Designing a minibinder against a Mucorales arrestin-like domain

How does a small protein hold on to a surface that mixes exposed backbone, greasy side chains and charges of both signs? Water already satisfies the polar groups, so a binder has to offer them something as good while covering the hydrocarbon in between. That is the problem posed by our target, an arrestin-like N-terminal domain-containing protein from Mucorales. Every structure and binding outcome here is computed, and any could be mistaken.

The target: MALPLASVDVLELSNVLGSTKELFFDLHVKGRNGNLWSLQVQEAALSVFASSQYVPTSTLSDNETLPFPSANPLEFLGTVYQLDEPLIFPPAHFFHPRTHEAISQVQIKNPGKTKNDMSGNERWSYLIRYPYELTVRGVLKYQVLPFPFHTQVHSARVCHVSRIDPATGEISNAIEQTTCDDGIDAIM

Our starting minibinder, 67 residues long: MIEEREYPRGSIIIDGDRATFSYYDPDDDFDDDDGPVVFQVLRNPTERNLRLMEEIIRDAERRAARR

Structure prediction before any mutation:
């Protein structure tokens, strides 16, 4: 029987290399393939955001309404639709662990640039000089059946926040993953 | 075991399992500003990472030459 990938999650980011014009990082993904053949994941729809407590957010204004944690507003950097290399999840083996980690690099050109607006890219250029957080959220896409069988595209939802310190090279999972929470507390 | 790669607009310093990458972007050059270099350390860099660092510096050089 054909089984979708199980327990898909982003474990960490590594080798984060940022410039004013490009952002590269390695995406570490775990998954469990219960099939007797390999599964490959290369298509995606991953939105990438940056935030920093060191980059000024706004001019002081009258705040009569919403106490927003606005000290760290998210800056949208771009969307990743394809990984540089397929993530390969080997077939189940009689004597091997079923969960596997695979790595692929992703690239975002002109992070934070929108159609006719460079303001996000300008903010990105300041952000990369200080410790910052990257949020990666969206879906990874794959087919379960090997070619030439026709199959539906499956999606796996992922979200991950890493903290990057450019001065030391330290990359760590953020203690708080609040940007991965989509909901607003409706009652509170 | 320090290896230094110097370029007109940047440098890559490889020291054991760390690479220190620095460059300055011509779009951020101001006449009266010593604007900070983009500076970052990568731990356990791959050869691909080092090639990308060099390409970033070379792209900055090409953009500077067009000015």
């Amino acid at each position: 029987m054909a089984l979708p990938l199980a327990s898909v999650d982003v474990l960490e980011l590594s080798n984060v290399l940022g410039s004013t014009k490009e952002l590269f990082f390695d995406l570490h993904v775990k998954g469990r393939n219960g099939n007797l053949w390999s599964l490959q994941v290369q298509e995606a729809a991953l939105s990438v955001f940056a935030s920093s407590q060191y980059v000024p957010t706004s001019t002081l204004s009258d705040n009569e309404t919403l106490p927003f944690p606005s000290a760290n507003p998210l800056e949208f950097l771009g969307t990743v639709y394809q990984l540089d290399e397929p993530l390969i999840f080997p077939p189940a083996h009689f004597f091997h662990p079923r969960t596997h980690e695979a790595i692929s690099q992703v690239q975002i050109k002109n992070p934070g640039k929108t159609k006719n607006d460079m303001s996000g890219n300008e903010r990105w250029s300041y952000l990369i000089r200080y410790p910052y957080e990257l949020t990666v959220r969206g879906v990874l896409k794959y087919q379960v059946l090997p070619f030439p069988f026709h199959t539906q595209v499956h999606s796996a939802r992922v979200c991950h926040v890493s903290r990057i310190d450019p001065a030391t090279g330290e990359i760590s999972n953020a203690i708080e993953q609040t940007t991965c929470d989509d909901g607003i507390d409706a009652i509170m | 075991m320090i290896e230094e790669r110097e370029y007109p607009r940047g440098s890559i310093i490889i020291d054991g399992d760390r690479a220190t990458f620095s460059y300055y972007d011509p779009d951020d050059d101001f006449d009266d500003d010593d604007g900070p270099v983009v500076f970052q350390v990568l731990r356990n860099p791959t050869e691909r990472n080092l090639r990308l660092m060099e390409e970033i510096i070379r792209d900055a050089e090409r953009r500077a030459a067009r000015r």

The binder presents two strands and a helix to the target. Each round makes swaps in the baseline, the best design so far.

For R43L, R48Q and I56V together, the model expects binding to fall sharply. In the baseline, the binder's strand residue R43 hydrogen-bonds to the backbone of target T168, while on its helix R48 pairs with target D84 and I56 covers target L17 and S19. The variant has no reliable pose, and we cannot single out one swap.

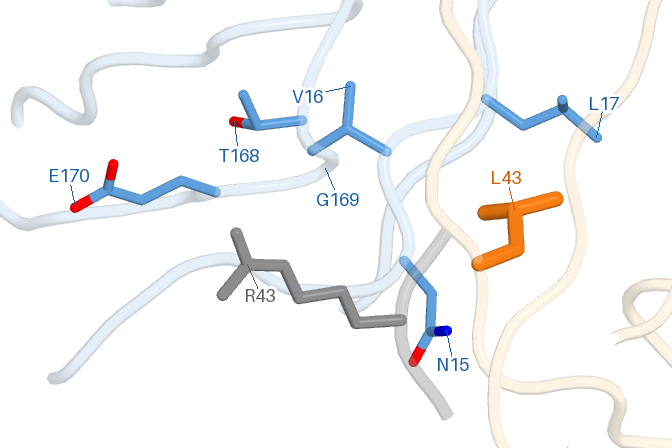
R43L, overlaid on the earlier pose near target T168, G169 and E170, with the old side chain gray, the new one orange and the target blue. The close-ups each come from a single predicted structure, whose polar contacts are dashed; the discussion ignores those that don't recur across predictions.

Let's talk about T20V, F39R and V41I, all on the binder's strands. They are predicted to hurt binding. Binder position 20 makes no steady contact either way, and I41 keeps the valine's contacts. R39 gives up the phenylalanine's packing on target A167, and binder R18 loses its bond to target T168, but the blame cannot be divided.

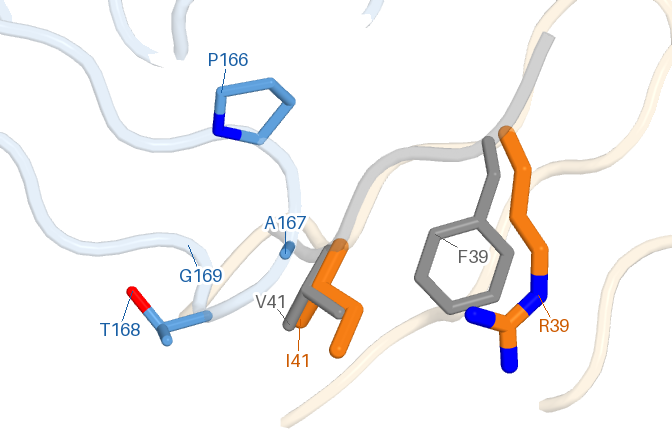
V41I and F39R beside target P166 through G169.

Once Y23P is made, the modelled interaction is undermined. The tyrosine lay against target S19 and bonded to the backbone of target T20. Proline does neither, and lacking an amide hydrogen, it suits a strand poorly. The binder shifts, gaining contacts through residues 35 to 37 but losing others, including its D27 salt bridge to target K21.

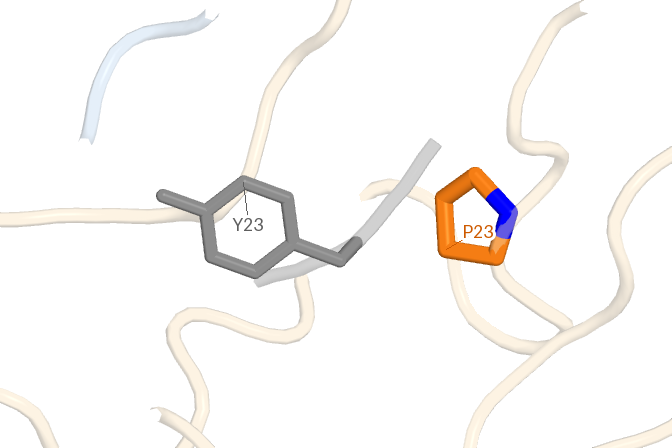
Y23P, with the old binder overlaid on the new pose and no target residue near enough to draw.

With F21M, V38T and R48W, the predicted complex stays about as strong as before. The new strand residues only graze target L17 and I128, where the old ones packed. Tryptophan keeps a hydrogen bond to target Q105 but loses the D84 salt bridge. Binder L42 gains contact with target N15, though whether that compensates is unclear. We keep the baseline.

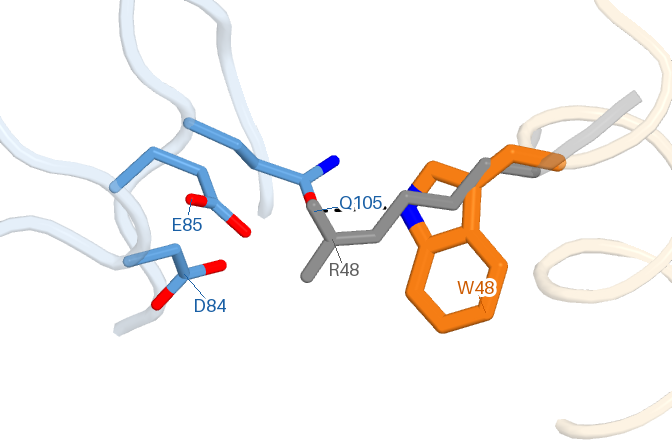
R48W near target D84, E85 and Q105.

If R43S is engineered into this binder, the target is expected to find it a looser partner. Arginine bonds to the backbone of target T168 and lies along G169 and E170. Serine hardly reaches that loop, which suggests that length matters here.

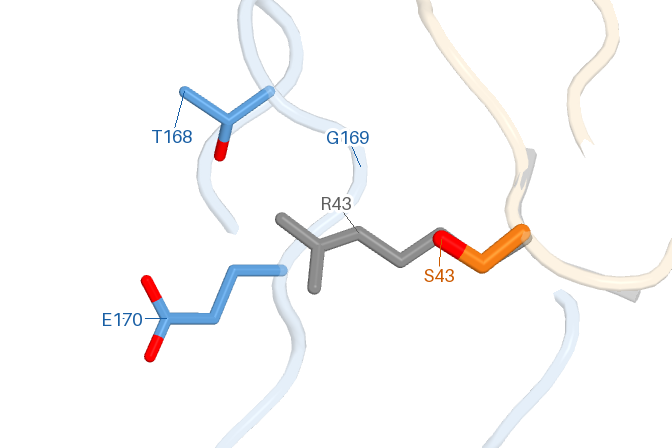
R43S beside target T168, G169 and E170.

For P36W, V38S and R63Y, the model expects binding to drop steeply. The loop tryptophan gains packing on target I128 and R129, but the serine largely lets go of I128. On the helix, tyrosine removes a like-charge encounter with target K21, along with the packing there. Neither apparent gain rescues the combination.

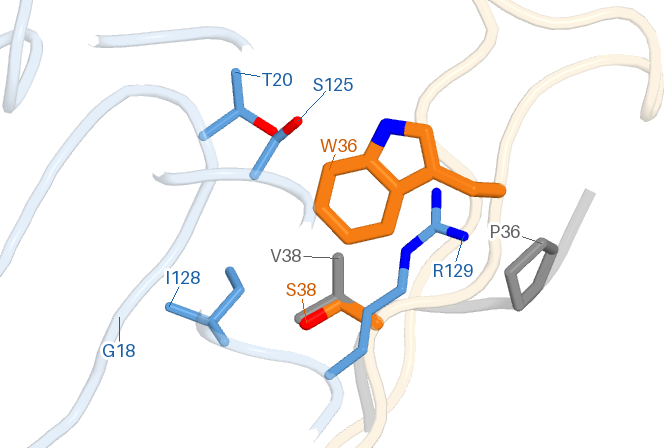
P36W and V38S near target G18, T20, I128 and R129.

Let's talk about L52V, on the binder's helix. It hurts predicted binding. Leucine reaches target F24, whereas valine settles against target L17 instead. The shorter side chain probably leaves F24 less covered, and valine also favors helices less.

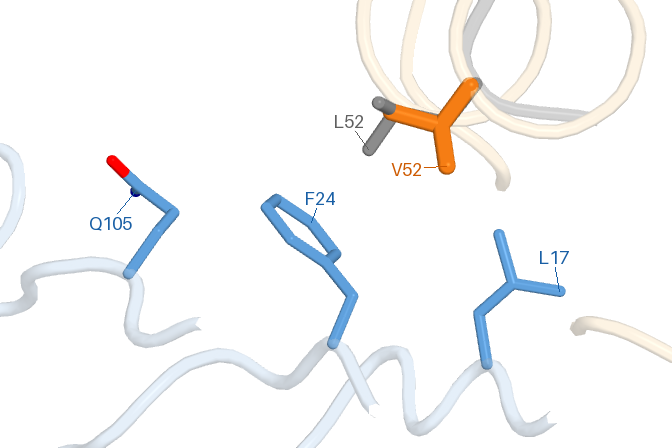
L52V among target L17, F24 and Q105.

Once D25L, P36K and R43P are made, the computed interaction is badly undermined. No dependable pose emerges. Leucine cannot make the loop aspartate's hydrogen bond to target T20, lysine brings positive charge where proline brushed target R129, and the new proline takes arginine's place in a strand. Any of these could contribute.

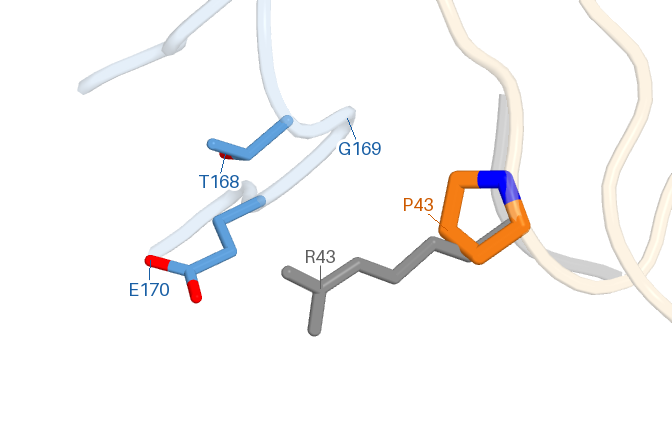
R43P with target T168, G169 and E170.

Owing to F21Y, N44F and R48F, the modelled complex weakens greatly. Y21 adds a bond to the backbone of target G18, and loop position 44 still only skims target N15. F48 trades arginine's polar links to target D84 and Q105 for packing on F24. That may be a poor exchange, though it is not tested alone.

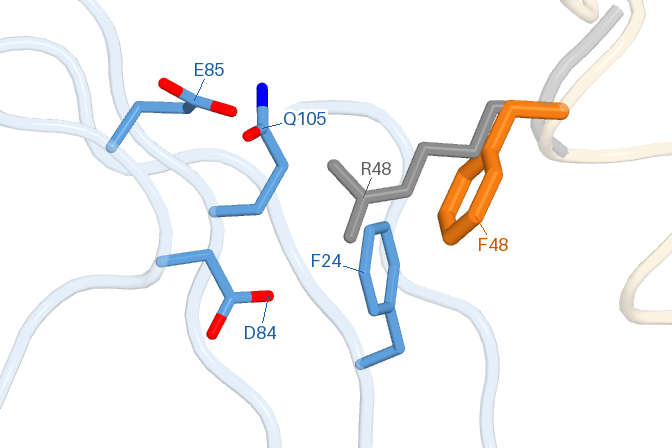
R48F among target F24, D84, E85 and Q105.

If Q40E is built in, the model sees a far looser partner for the target. The strand glutamine hydrogen-bonds to the backbone of target G18, and with glutamate no trustworthy pose is found. The shapes are nearly identical, but glutamate cannot donate a hydrogen bond, and its charge is probably costly to bury.

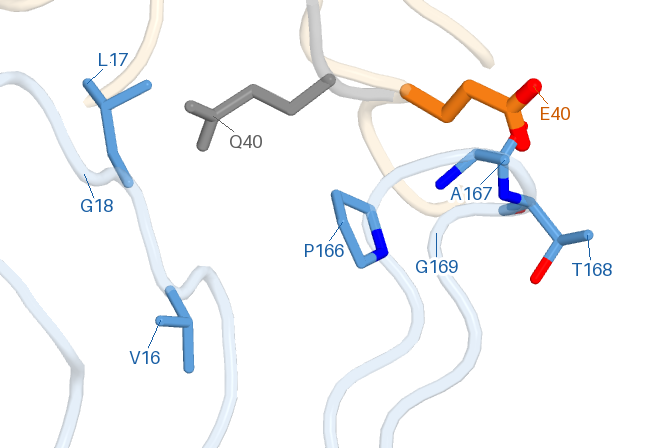
Q40E, overlaid on the earlier pose near target L17, G18 and P166.

For V41Y, the model expects binding to fall a long way. Both residues make a backbone bond with target P166 and pack along A167 to G169. Binder R18 loses its bond to target T168. The bulky ring may fit awkwardly, but the contacts do not explain so large a drop.

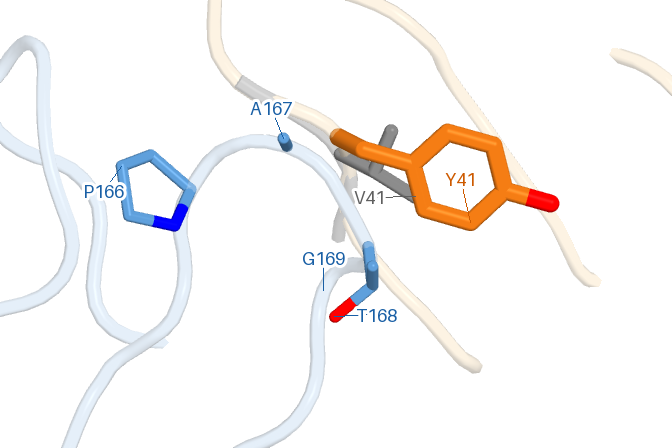
V41Y against target P166 through G169.

Let's talk about R48Y. It is predicted to weaken binding. Tyrosine keeps the bond and packing with target Q105 but cannot form a salt bridge to D84, and binder N49 loses its bond to target N15. Charge pairing may help, although the earlier combination containing tryptophan held up without either interaction.

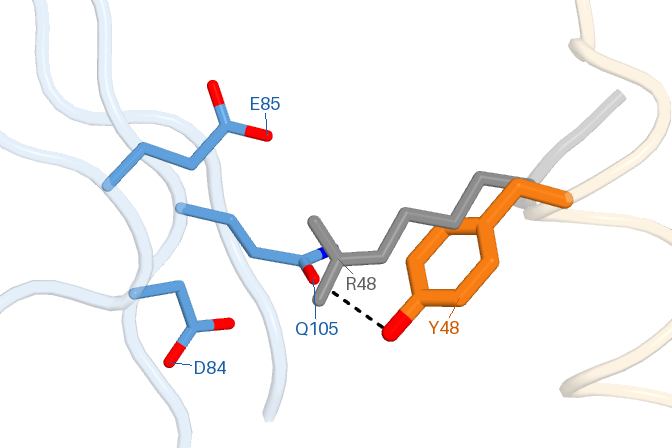
R48Y near target D84, E85 and Q105.

Once R18V, Q40M and R43K are made, the predicted interaction suffers. M40 packs on target L17, G18 and P166, and K43 forms a salt bridge with target E170. Yet all three strand positions give up hydrogen bonds to the target's backbone, at T168 or G18, and together those losses may outweigh the gains.

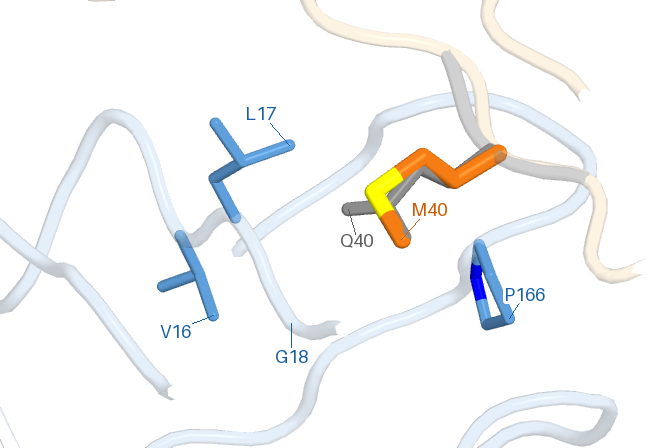
Q40M among target V16, L17, G18 and P166.

With F39M, the computed complex holds about as well as before. Phenylalanine rests on target A167, while methionine merely brushes P166. The ring therefore seems dispensable, and the baseline stays.

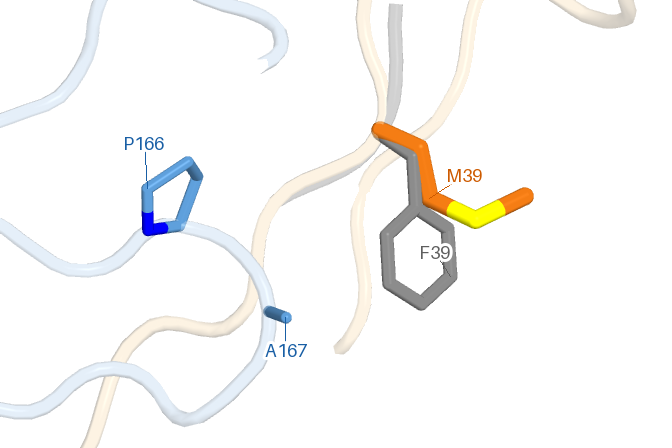
F39M beside target P166 and A167.

If I56A is introduced, the target is predicted to find a looser partner. Isoleucine spans target L17 and S19, but alanine scarcely meets S19. Several other contacts rearrange, and the likely cost is lost hydrophobic cover over L17.

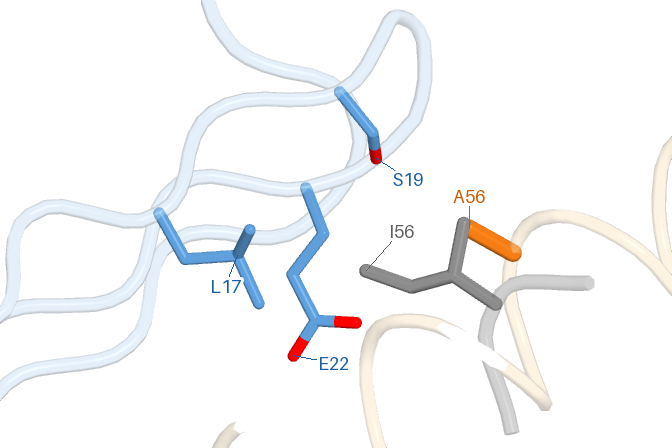
I56A near target L17, S19 and E22.

For P36Q, the model expects binding to hold roughly level. Proline grazes target R129, whereas glutamine packs against it and adds a hydrogen bond. Perhaps a bond from a loop gains little over bonding to water. We leave this swap behind.

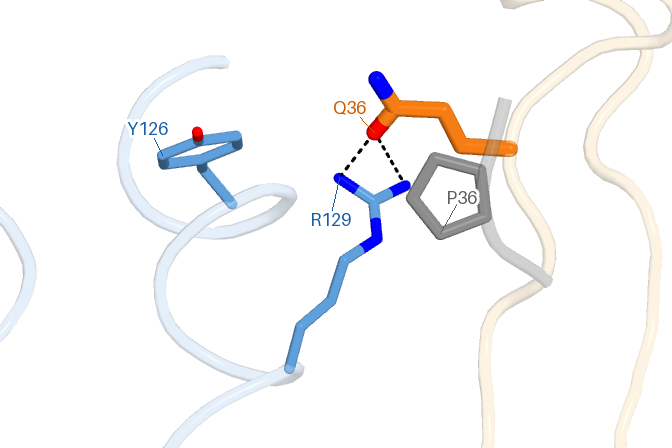
P36Q near target Y126 and R129.

Let's talk about L52Q. It helps predicted binding and becomes the new baseline. Glutamine keeps leucine's packing on target F24 and adds a hydrogen bond to target Q105. Unlike valine, it apparently has the reach to serve both. Binder R18 loses its bond to target T168 here too, so that bond seems optional.

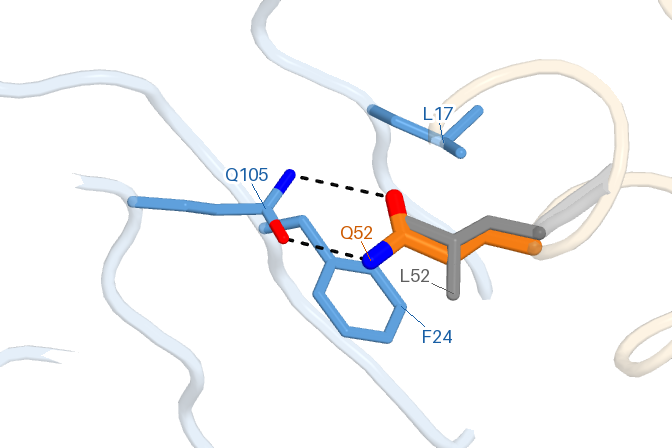
L52Q among target L17, F24 and Q105.

Once Y24T, V38I and F39R are added, the modelled interaction is strengthened, and we carry all three forward. Binder position 24, in a loop, makes no steady contact before or after, and position 39 still just brushes target P166. In this baseline V38 rests on target S19, while I38 packs on target I128. That hydrophobic pairing is a plausible explanation, but no variant isolates it.

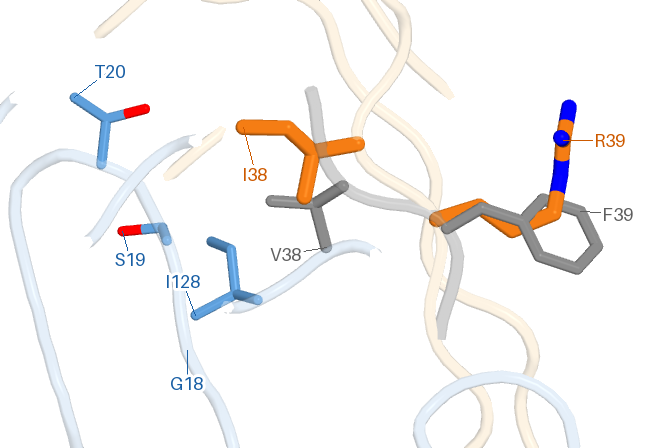
V38I and F39R, with target G18, S19, T20 and I128.

This design, carrying Y24T, V38I, F39R and L52Q, is the best overall. It is predicted to bind far better than the start, with a confidently modelled interface.

Its sequence: MIEEREYPRGSIIIDGDRATFSYTDPDDDFDDDDGPVIRQVLRNPTERNLRQMEEIIRDAERRAARR

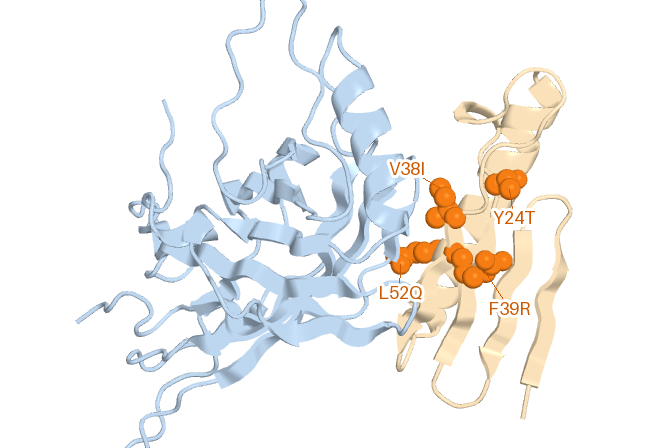
The final complex, with the target pale blue, the binder pale orange and the changed side chains as orange spheres.

So what does this target want? The predictions favor a binder strand that meets its exposed backbone: neutral Q40 bonding to target G18, compact V41 against target P166 to G169, and long R43 reaching target T168. On the neighboring strand, they favor Y23 against target S19 and T20.

They also favor hydrophobic cover for target L17, supplied by binder F21, L42, M53 and I56, and possibly I38 against target I128. Around target F24, D84 and Q105, they prefer long side chains with polar tips, as in binder R48 and Q52. Binder positions 36 and 39 appear more forgiving.

What they disfavor in the binder is negative charge at 40, a bulky ring at 41, proline at 23, tyrosine at 48, and short side chains at 43, 52 or 56.